# A minibinder against a Sharpea acetyltransferase

The target is a GNAT acetyltransferase domain-containing protein from Sharpea: MLQSEKVKANQREVIELYHSCFPPEEKFPFDQLMNLSARRDVEFLAYYDHQMFVGFTFSIIGPQSVFVLYFAVNQKLRNKGYGSEILKLLKERYEKAINLNIEALDPSSSNINERLRRYVFYKKNGFMNTHYKLLLAHGEYAILSTPGFDMESYKKTIQILDKQLPEIK

The starting binder has 72 residues: MRRFSRRTIRAFIKKAAKAIADLFEEDEDGNSKSFERIEEALQKKLERYDTDDFEDLVDKVVDAIFDFLESQ

Predicted structure:
Amino acid sequence: MLQSEKVKANQREVIELYHSCFPPEEKFPFDQLMNLSARRDVEFLAYYDHQMFVGFTFSIIGPQSVFVLYFAVNQKLRNKGYGSEILKLLKERYEKAINLNIEALDPSSSNINERLRRYVFYKKNGFMNTHYKLLLAHGEYAILSTPGFDMESYKKTIQILDKQLPEIK
Amino acid sequence: MRRFSRRTIRAFIKKAAKAIADLFEEDEDGNSKSFERIEEALQKKLERYDTDDFEDLVDKVVDAIFDFLESQ
Repeated sequence: MLQSEKVKANQREVIELYHSCFPPEEKFPFDQLMNLSARRDVEFLAYYDHQMFVGFTFSIIGPQSVFVLYFAVNQKLRNKGYGSEILKLLKERYEKAINLNIEALDPSSSNINERLRRYVFYKKNGFMNTHYKLLLAHGEYAILSTPGFDMESYKKTIQILDKQLPEIK
Repeated sequence: MRRFSRRTIRAFIKKAAKAIADLFEEDEDGNSKSFERIEEALQKKLERYDTDDFEDLVDKVVDAIFDFLESQ
């Protein structure tokens, strides 16, 4: 059973995984994540199998939904079901629909196989395509959710980070 | 909108079956020897499926794969 704990300042394994998994255009500076994690409506968690770091999540806890901004599994452990275990823990931890964004399925993209794998992974773990899209400067993203998705709830949760609401297609 | 050709649909089914076979190997439920079985079953099951919407194609193929795996 995985244990979770709050990410600490200068936690090297989390910092390294964060920078290896997310492109610059998707990333806040790590220090800003730490500052945001002091809020009661943000949870920045590292997950462990005993002493072994397996991954992290950065989640925004809204009144009616939870938005997972970042989710990464230790690259050396990806063949062991840890991603599914983390999602199970999130579903158990929150009594709210869990929302997240993934790169939209685009048959012309050079990484369509990776996008398909992510989509199948989330679908296997109880996420459904909401059929809402976000058009960002660097690409189009699909919104996925566990049961109970509500677009106004999603928007309220995103607003906690004081962000402009994405354009919905 | 223009419907996808049979060739395009068959190629996507092959890609999806490969991606899913690889995922199940990573997720302890996978059986690498099942890629060819998954692809063959889906090509037959979806041989008359027709669409002009890529998200519909993906969802149809993915649902069919999960149905196939449940029937095993």

The site centres on a target helix bearing L116, Y119, V120 and F121, followed by the positively charged K123 and K124. Binder helix 1 lies against this surface and reaches the target's N79 loop. Binder helix 3 spans from those lysines to target L105, P107 and K133. Below, residues numbered above 72 belong to the target and the rest to the binder.

Nothing here is measured: structures and binding effects alike are computational predictions.

## 1. E to F at position 55

The predicted interaction with the target is essentially unaffected. Binder E55 hydrogen-bonds to H131 and forms a salt bridge with K133, whereas phenylalanine rests against L105, Y119, N129, K133 and A142. The new packing may simply offset the lost polar bonds. The starting design remains the baseline.

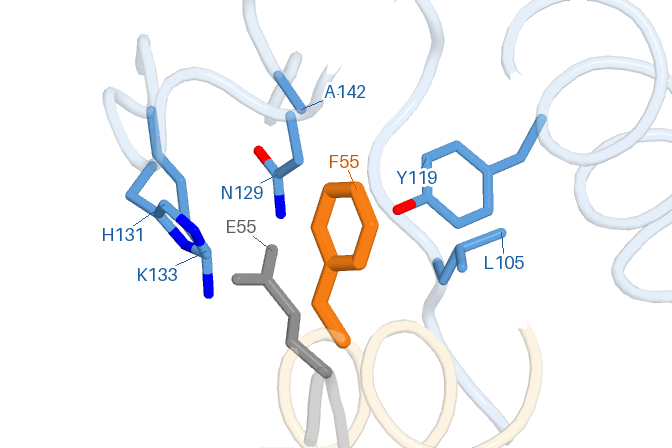
E (gray) to F (orange) at position 55, with target L105, Y119, N129, H131, K133 and A142 in blue. Dashes in these pictures mark polar contacts in a single prediction; a bond that most other predictions lack is treated as absent in the text.

## 2. T to L at position 8, E to G at 28, D to E at 59

These substitutions strengthen the predicted interaction, and the variant becomes the baseline. The longer acid at 59 moves its hydrogen bond from target Y119 to N129. Positions 8 and 28 make no lasting contact before or after, but binder D27 gains a hydrogen bond to S84 and D29 a salt bridge with K124. Glycine may let these neighbours settle, though no substitution can be credited alone.

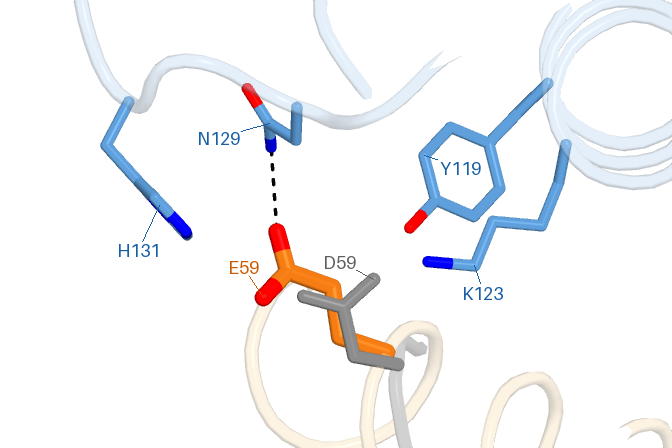
D to E at position 59, with target Y119, K123, N129 and H131.

## 3. D to L at position 63, F to W at 66

If we introduce this pair, we see far looser predicted binding. In the baseline, D63 pairs with target K123 while F66 lies along K123 and K124. The variant cannot be placed reliably, so lost charge pairing and excess bulk are only possible causes.

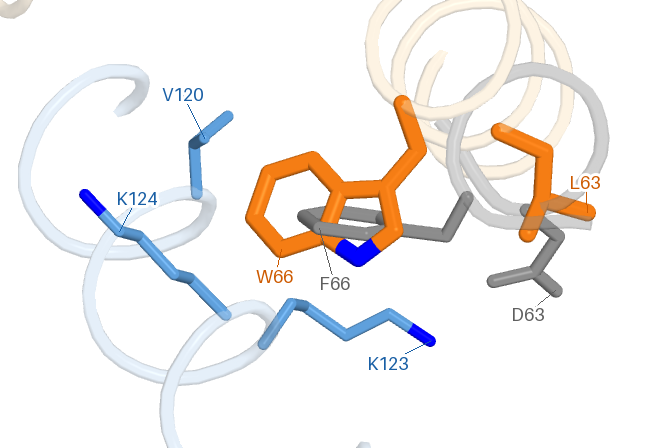
D to L at position 63 and F to W at 66, with target V120, K123 and K124.

## 4. L to E at position 23, F to I at 66

This variant is predicted to bind more loosely. Binder L23 covers V120, F121 and K124; glutamate leaves that patch and makes a backbone hydrogen bond with N79. Isoleucine at 66 still meets both lysines. Uncovering the patch plausibly contributes to the loss.

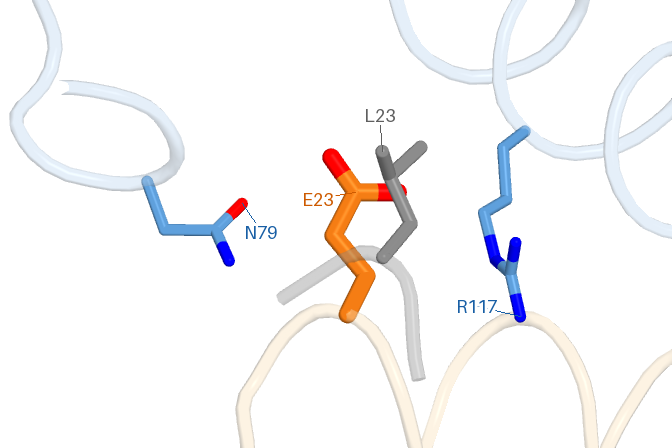
L to E at position 23 near target N79 and R117, with the old binder overlaid on the new pose.

## 5. V to I at position 58

The modelled interaction suffers. Binder V58 fits among L105, L116 and Y119, but isoleucine loses L116, as does binder F12. The space seems too closely fitted to take an extra carbon without rearrangement.

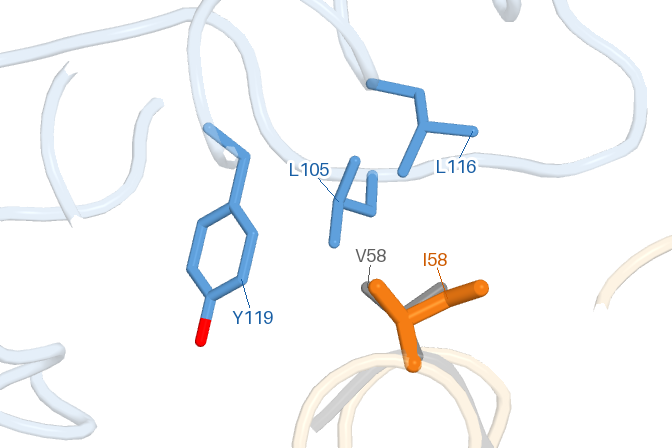
V to I at position 58, with target L105, L116 and Y119.

## 6. L to E at position 23

On its own, this substitution greatly weakens the predicted interaction. Glutamate keeps leucine's partners and even adds salt bridges with target R117 and K124, while binder V58 loses L116. Stripping water from a carboxylate beside V120 and F121 probably costs more than the bridges repay.

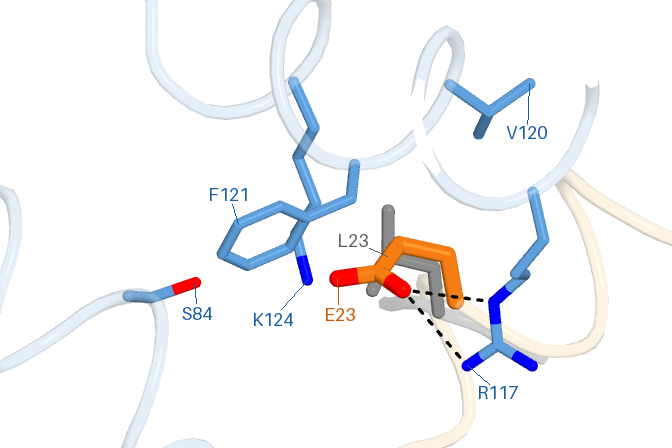
L to E at position 23, with target R117, V120, F121 and K124.

## 7. L to E at position 23, E to N at 26, D to E at 27

With these substitutions, we see much looser computed binding. E23 again lies on the hydrophobic patch. Position 26 keeps target N79 but loses its backbone bond to G81, and position 27 keeps K124 but loses S84. Given variant 6, E23 could suffice to explain the decline.

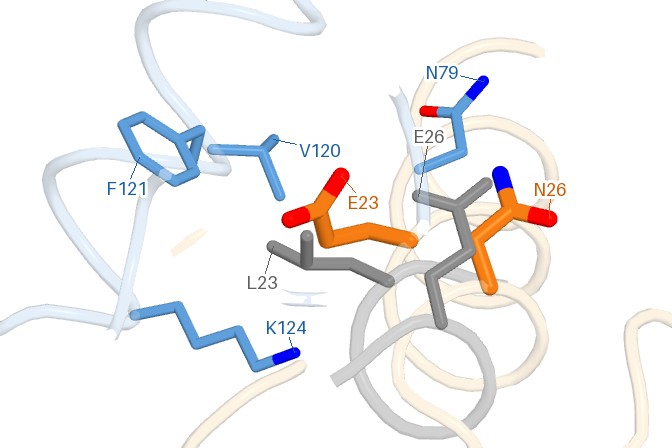
L to E at position 23 and E to N at 26, with target N79, V120, F121 and K124.

## 8. E to R at position 26

This variant is expected to bind much like the baseline, which stays. Arginine remains against target N79 and hydrogen-bonds to it, while the backbone bond to G81 disappears. Tolerance of the reversal suggests that charge matters little here.

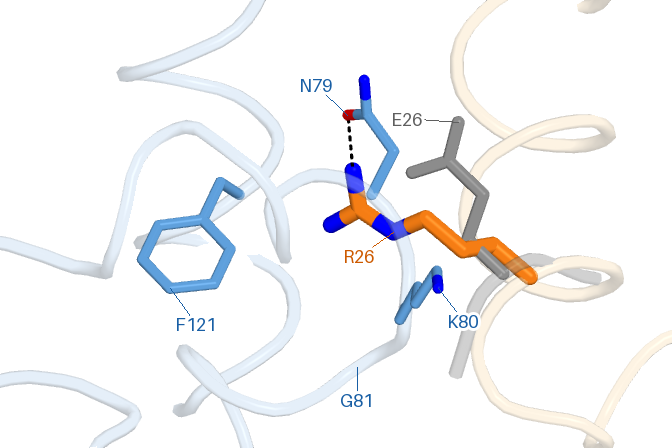
E to R at position 26, with target N79, K80, G81 and F121.

## 9. I to T at position 20, L to N at 23

The predicted interaction is about the same, and neither substitution is kept. Threonine only grazes target V120, where isoleucine sat closely. Asparagine retains V120 and F121 but loses K124, and binder D22 gains a salt bridge with R117. Position 23 apparently accepts a neutral polar group more readily than an acid.

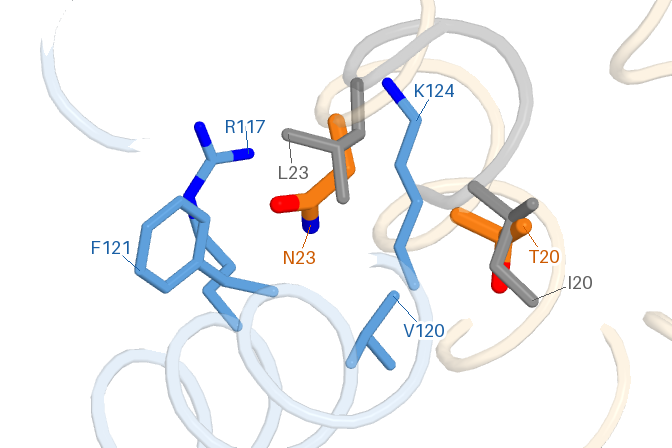
I to T at position 20 and L to N at 23, with target R117, V120, F121 and K124.

## 10. E to F at position 55

This time the substitution strengthens the predicted interaction and joins the baseline. Position 55 trades polar bonds with target N129 and K133 for packing against A104, L105, Y119 and A142. Binder E59, an aspartate in variant 1, holds N129 and gains H131. It may take over the polar role, leaving the ring's packing as a net gain.

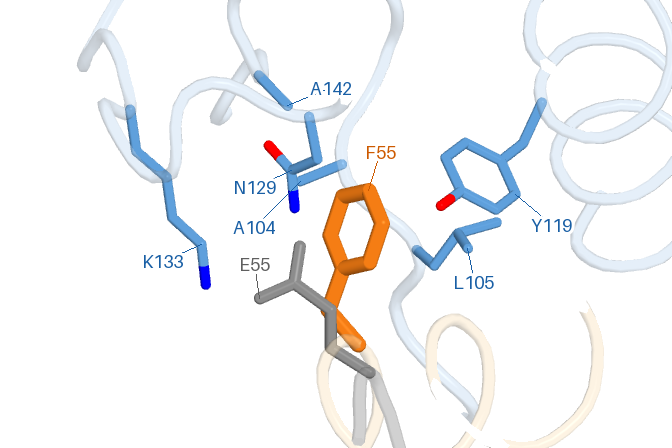
E to F at position 55, with target A104, L105, Y119, N129, K133 and A142.

## 11. K to E at position 15, L to F at 23, F to W at 55

If we make these changes, predicted binding is far looser. Position 15 loses its hydrogen bond to target N113. F23 keeps leucine's partners, and W55 exchanges A104 for N129. Hydrogen bonds from D27 to S84 and E59 to H131 also vanish, perhaps because the larger rings displace their neighbours.

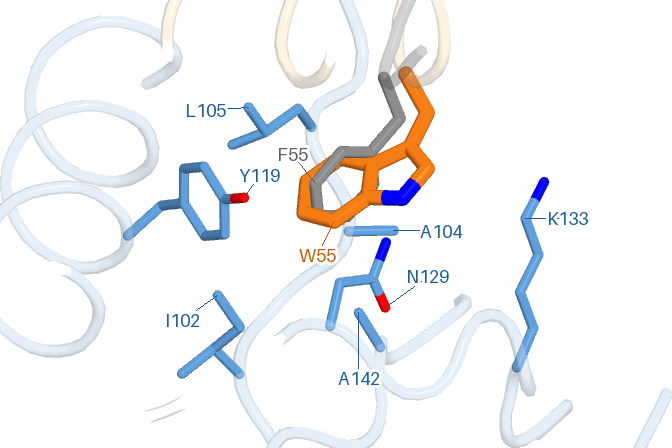
F to W at position 55, with target A104, L105, Y119, N129 and A142.

## 12. K to F at position 15, L to F at 23

This variant is predicted to bind much more loosely. K15 can no longer donate its hydrogen bond to target N113, but the modelled complex is too uncertain to show new contacts. Phenylalanine at 23, shared with variant 11, may crowd the V120 patch, though it is not tested alone.

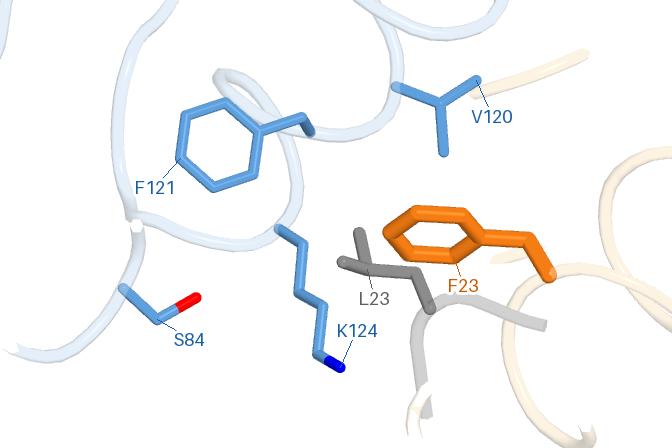
L to F at position 23, with target S84, V120, F121 and K124.

## 13. D to I at position 27, F to M at 54

The computed interaction suffers badly, and no dependable binding arrangement emerges. Isoleucine cannot reproduce D27's polar bonds to target S84 and K124, while methionine lacks the flat ring that covers L105, D106, P107 and I112. Either loss could be responsible.

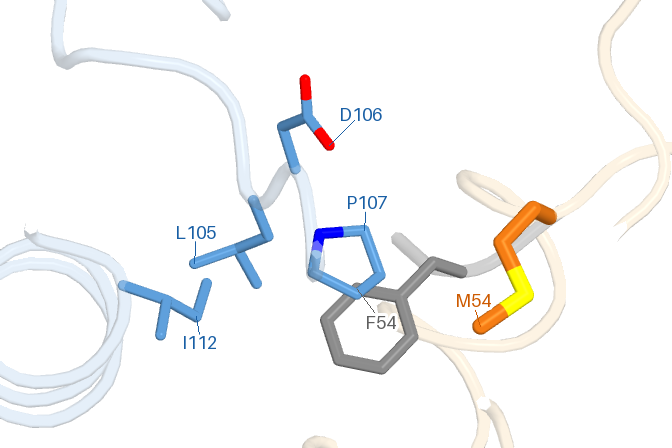
F to M at position 54, with target L105, D106, P107 and I112.

## 14. D to T at position 27, F to H at 66

This pair weakens the predicted interaction. Threonine loses the S84 hydrogen bond and K124 salt bridge, merely brushing that lysine. Histidine makes no stable contact where phenylalanine lay along K123 and K124. Both changes appear to loosen the grip on the target's lysines.

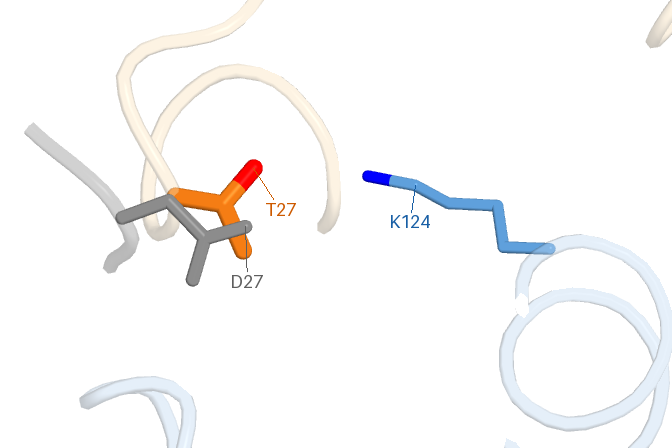
D to T at position 27 near target K124, with the old binder overlaid on the new pose.

## 15. K to A at position 15

With alanine here, predicted binding holds steady, and the baseline keeps lysine. The hydrogen bond to target N113 gives way to a faint contact with L116. That bond seems dispensable, so its loss alone is unlikely to explain variants 11 and 12.

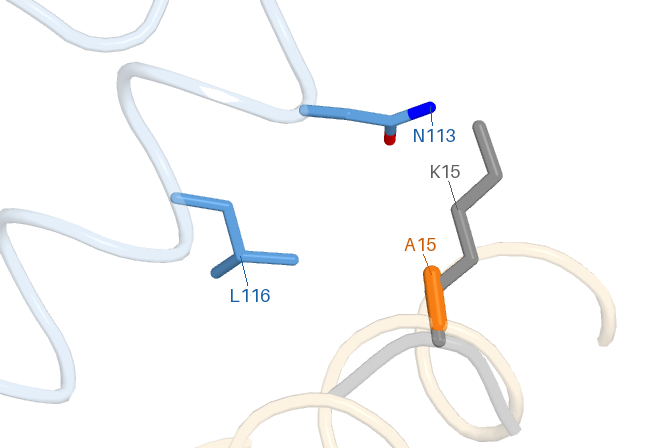
K to A at position 15, with target N113 and L116.

## 16. F to I at position 55, E to V at 59

This variant is expected to bind far more loosely. Isoleucine keeps target A104 and L105 but loses Y119 and A142. Valine touches Y119 but cannot make glutamate's hydrogen bonds to N129 and H131. Hydrophobicity alone seems a poor replacement for reach and polar pairing.

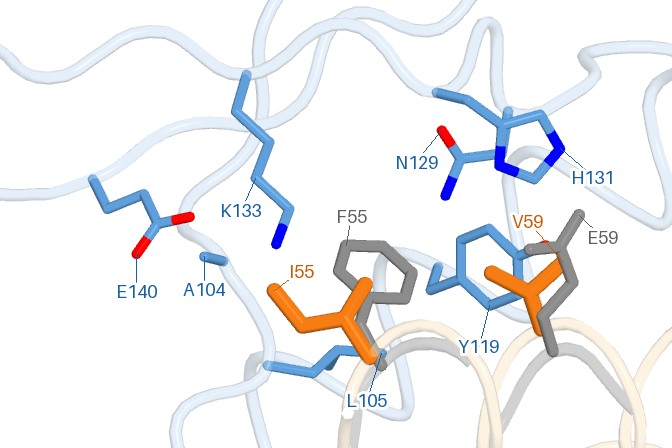
F to I at position 55 and E to V at 59, with target A104, L105, Y119, N129 and H131.

## 17. A to L at position 16, I to V at 20

The predicted interaction benefits, and both substitutions enter the baseline. Leucine, like alanine, only skims target L116, and now V120 too; valine keeps isoleucine's contact with V120. Binder V58 regains L116 and V62 gains K123, while F54 loses D106 and F55 loses A104. Redistributed bulk may seat the helices better, but the contacts give no clear explanation.

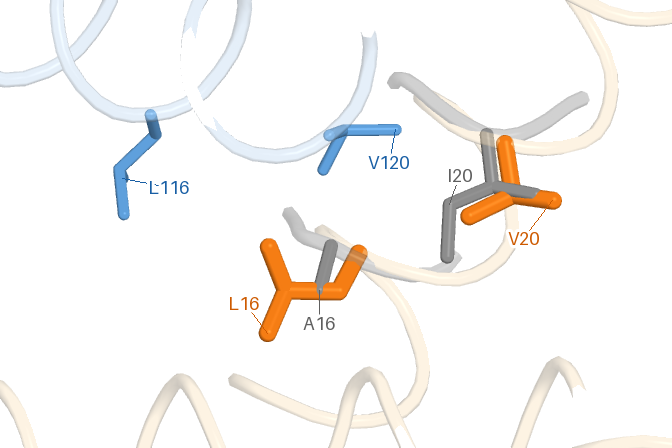
A to L at position 16 and I to V at 20, with target L116 and V120.

## The resulting design

Variant 17 is the best overall, with predicted binding far better than the starting design's. It carries L8, L16, V20, G28, F55 and E59.

Its sequence is: MRRFSRRLIRAFIKKLAKAVADLFEEDGDGNSKSFERIEEALQKKLERYDTDDFFDLVEKVVDAIFDFLESQ

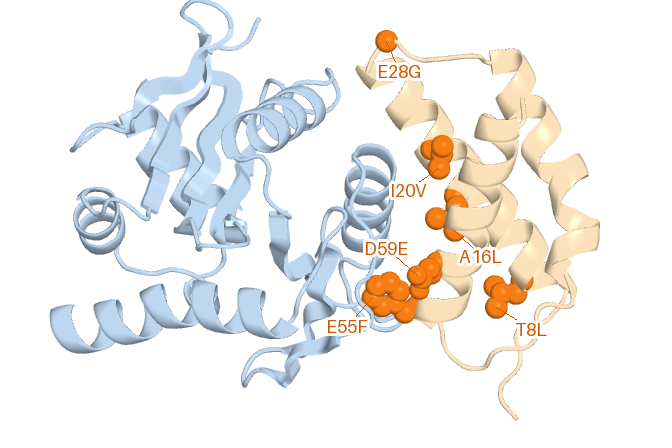
The final complex, with the target pale blue, the binder pale orange and side chains that differ from the start as orange spheres.

## What the target wants

The predictions favor closely fitted nonpolar side chains along the target helix: V20 and L23 over V120 and F121, and V58 and V62 around Y119. They favor phenylalanine at 55 between L105 and Y119, in a background where E59 bonds to N129 and H131. Paired substitutions also support keeping F54 against the P107 loop, and F66 with the acids D27 and D63 around K123 and K124, where D29 adds a salt bridge.

Position 15 tolerates alanine, and 26 tolerates arginine. The predictions argue against glutamate at 23, even with new salt bridges, and against isoleucine at 58. Less certainly, since those substitutions come in combinations, they disfavor phenylalanine at 23 and tryptophan at 55 or 66.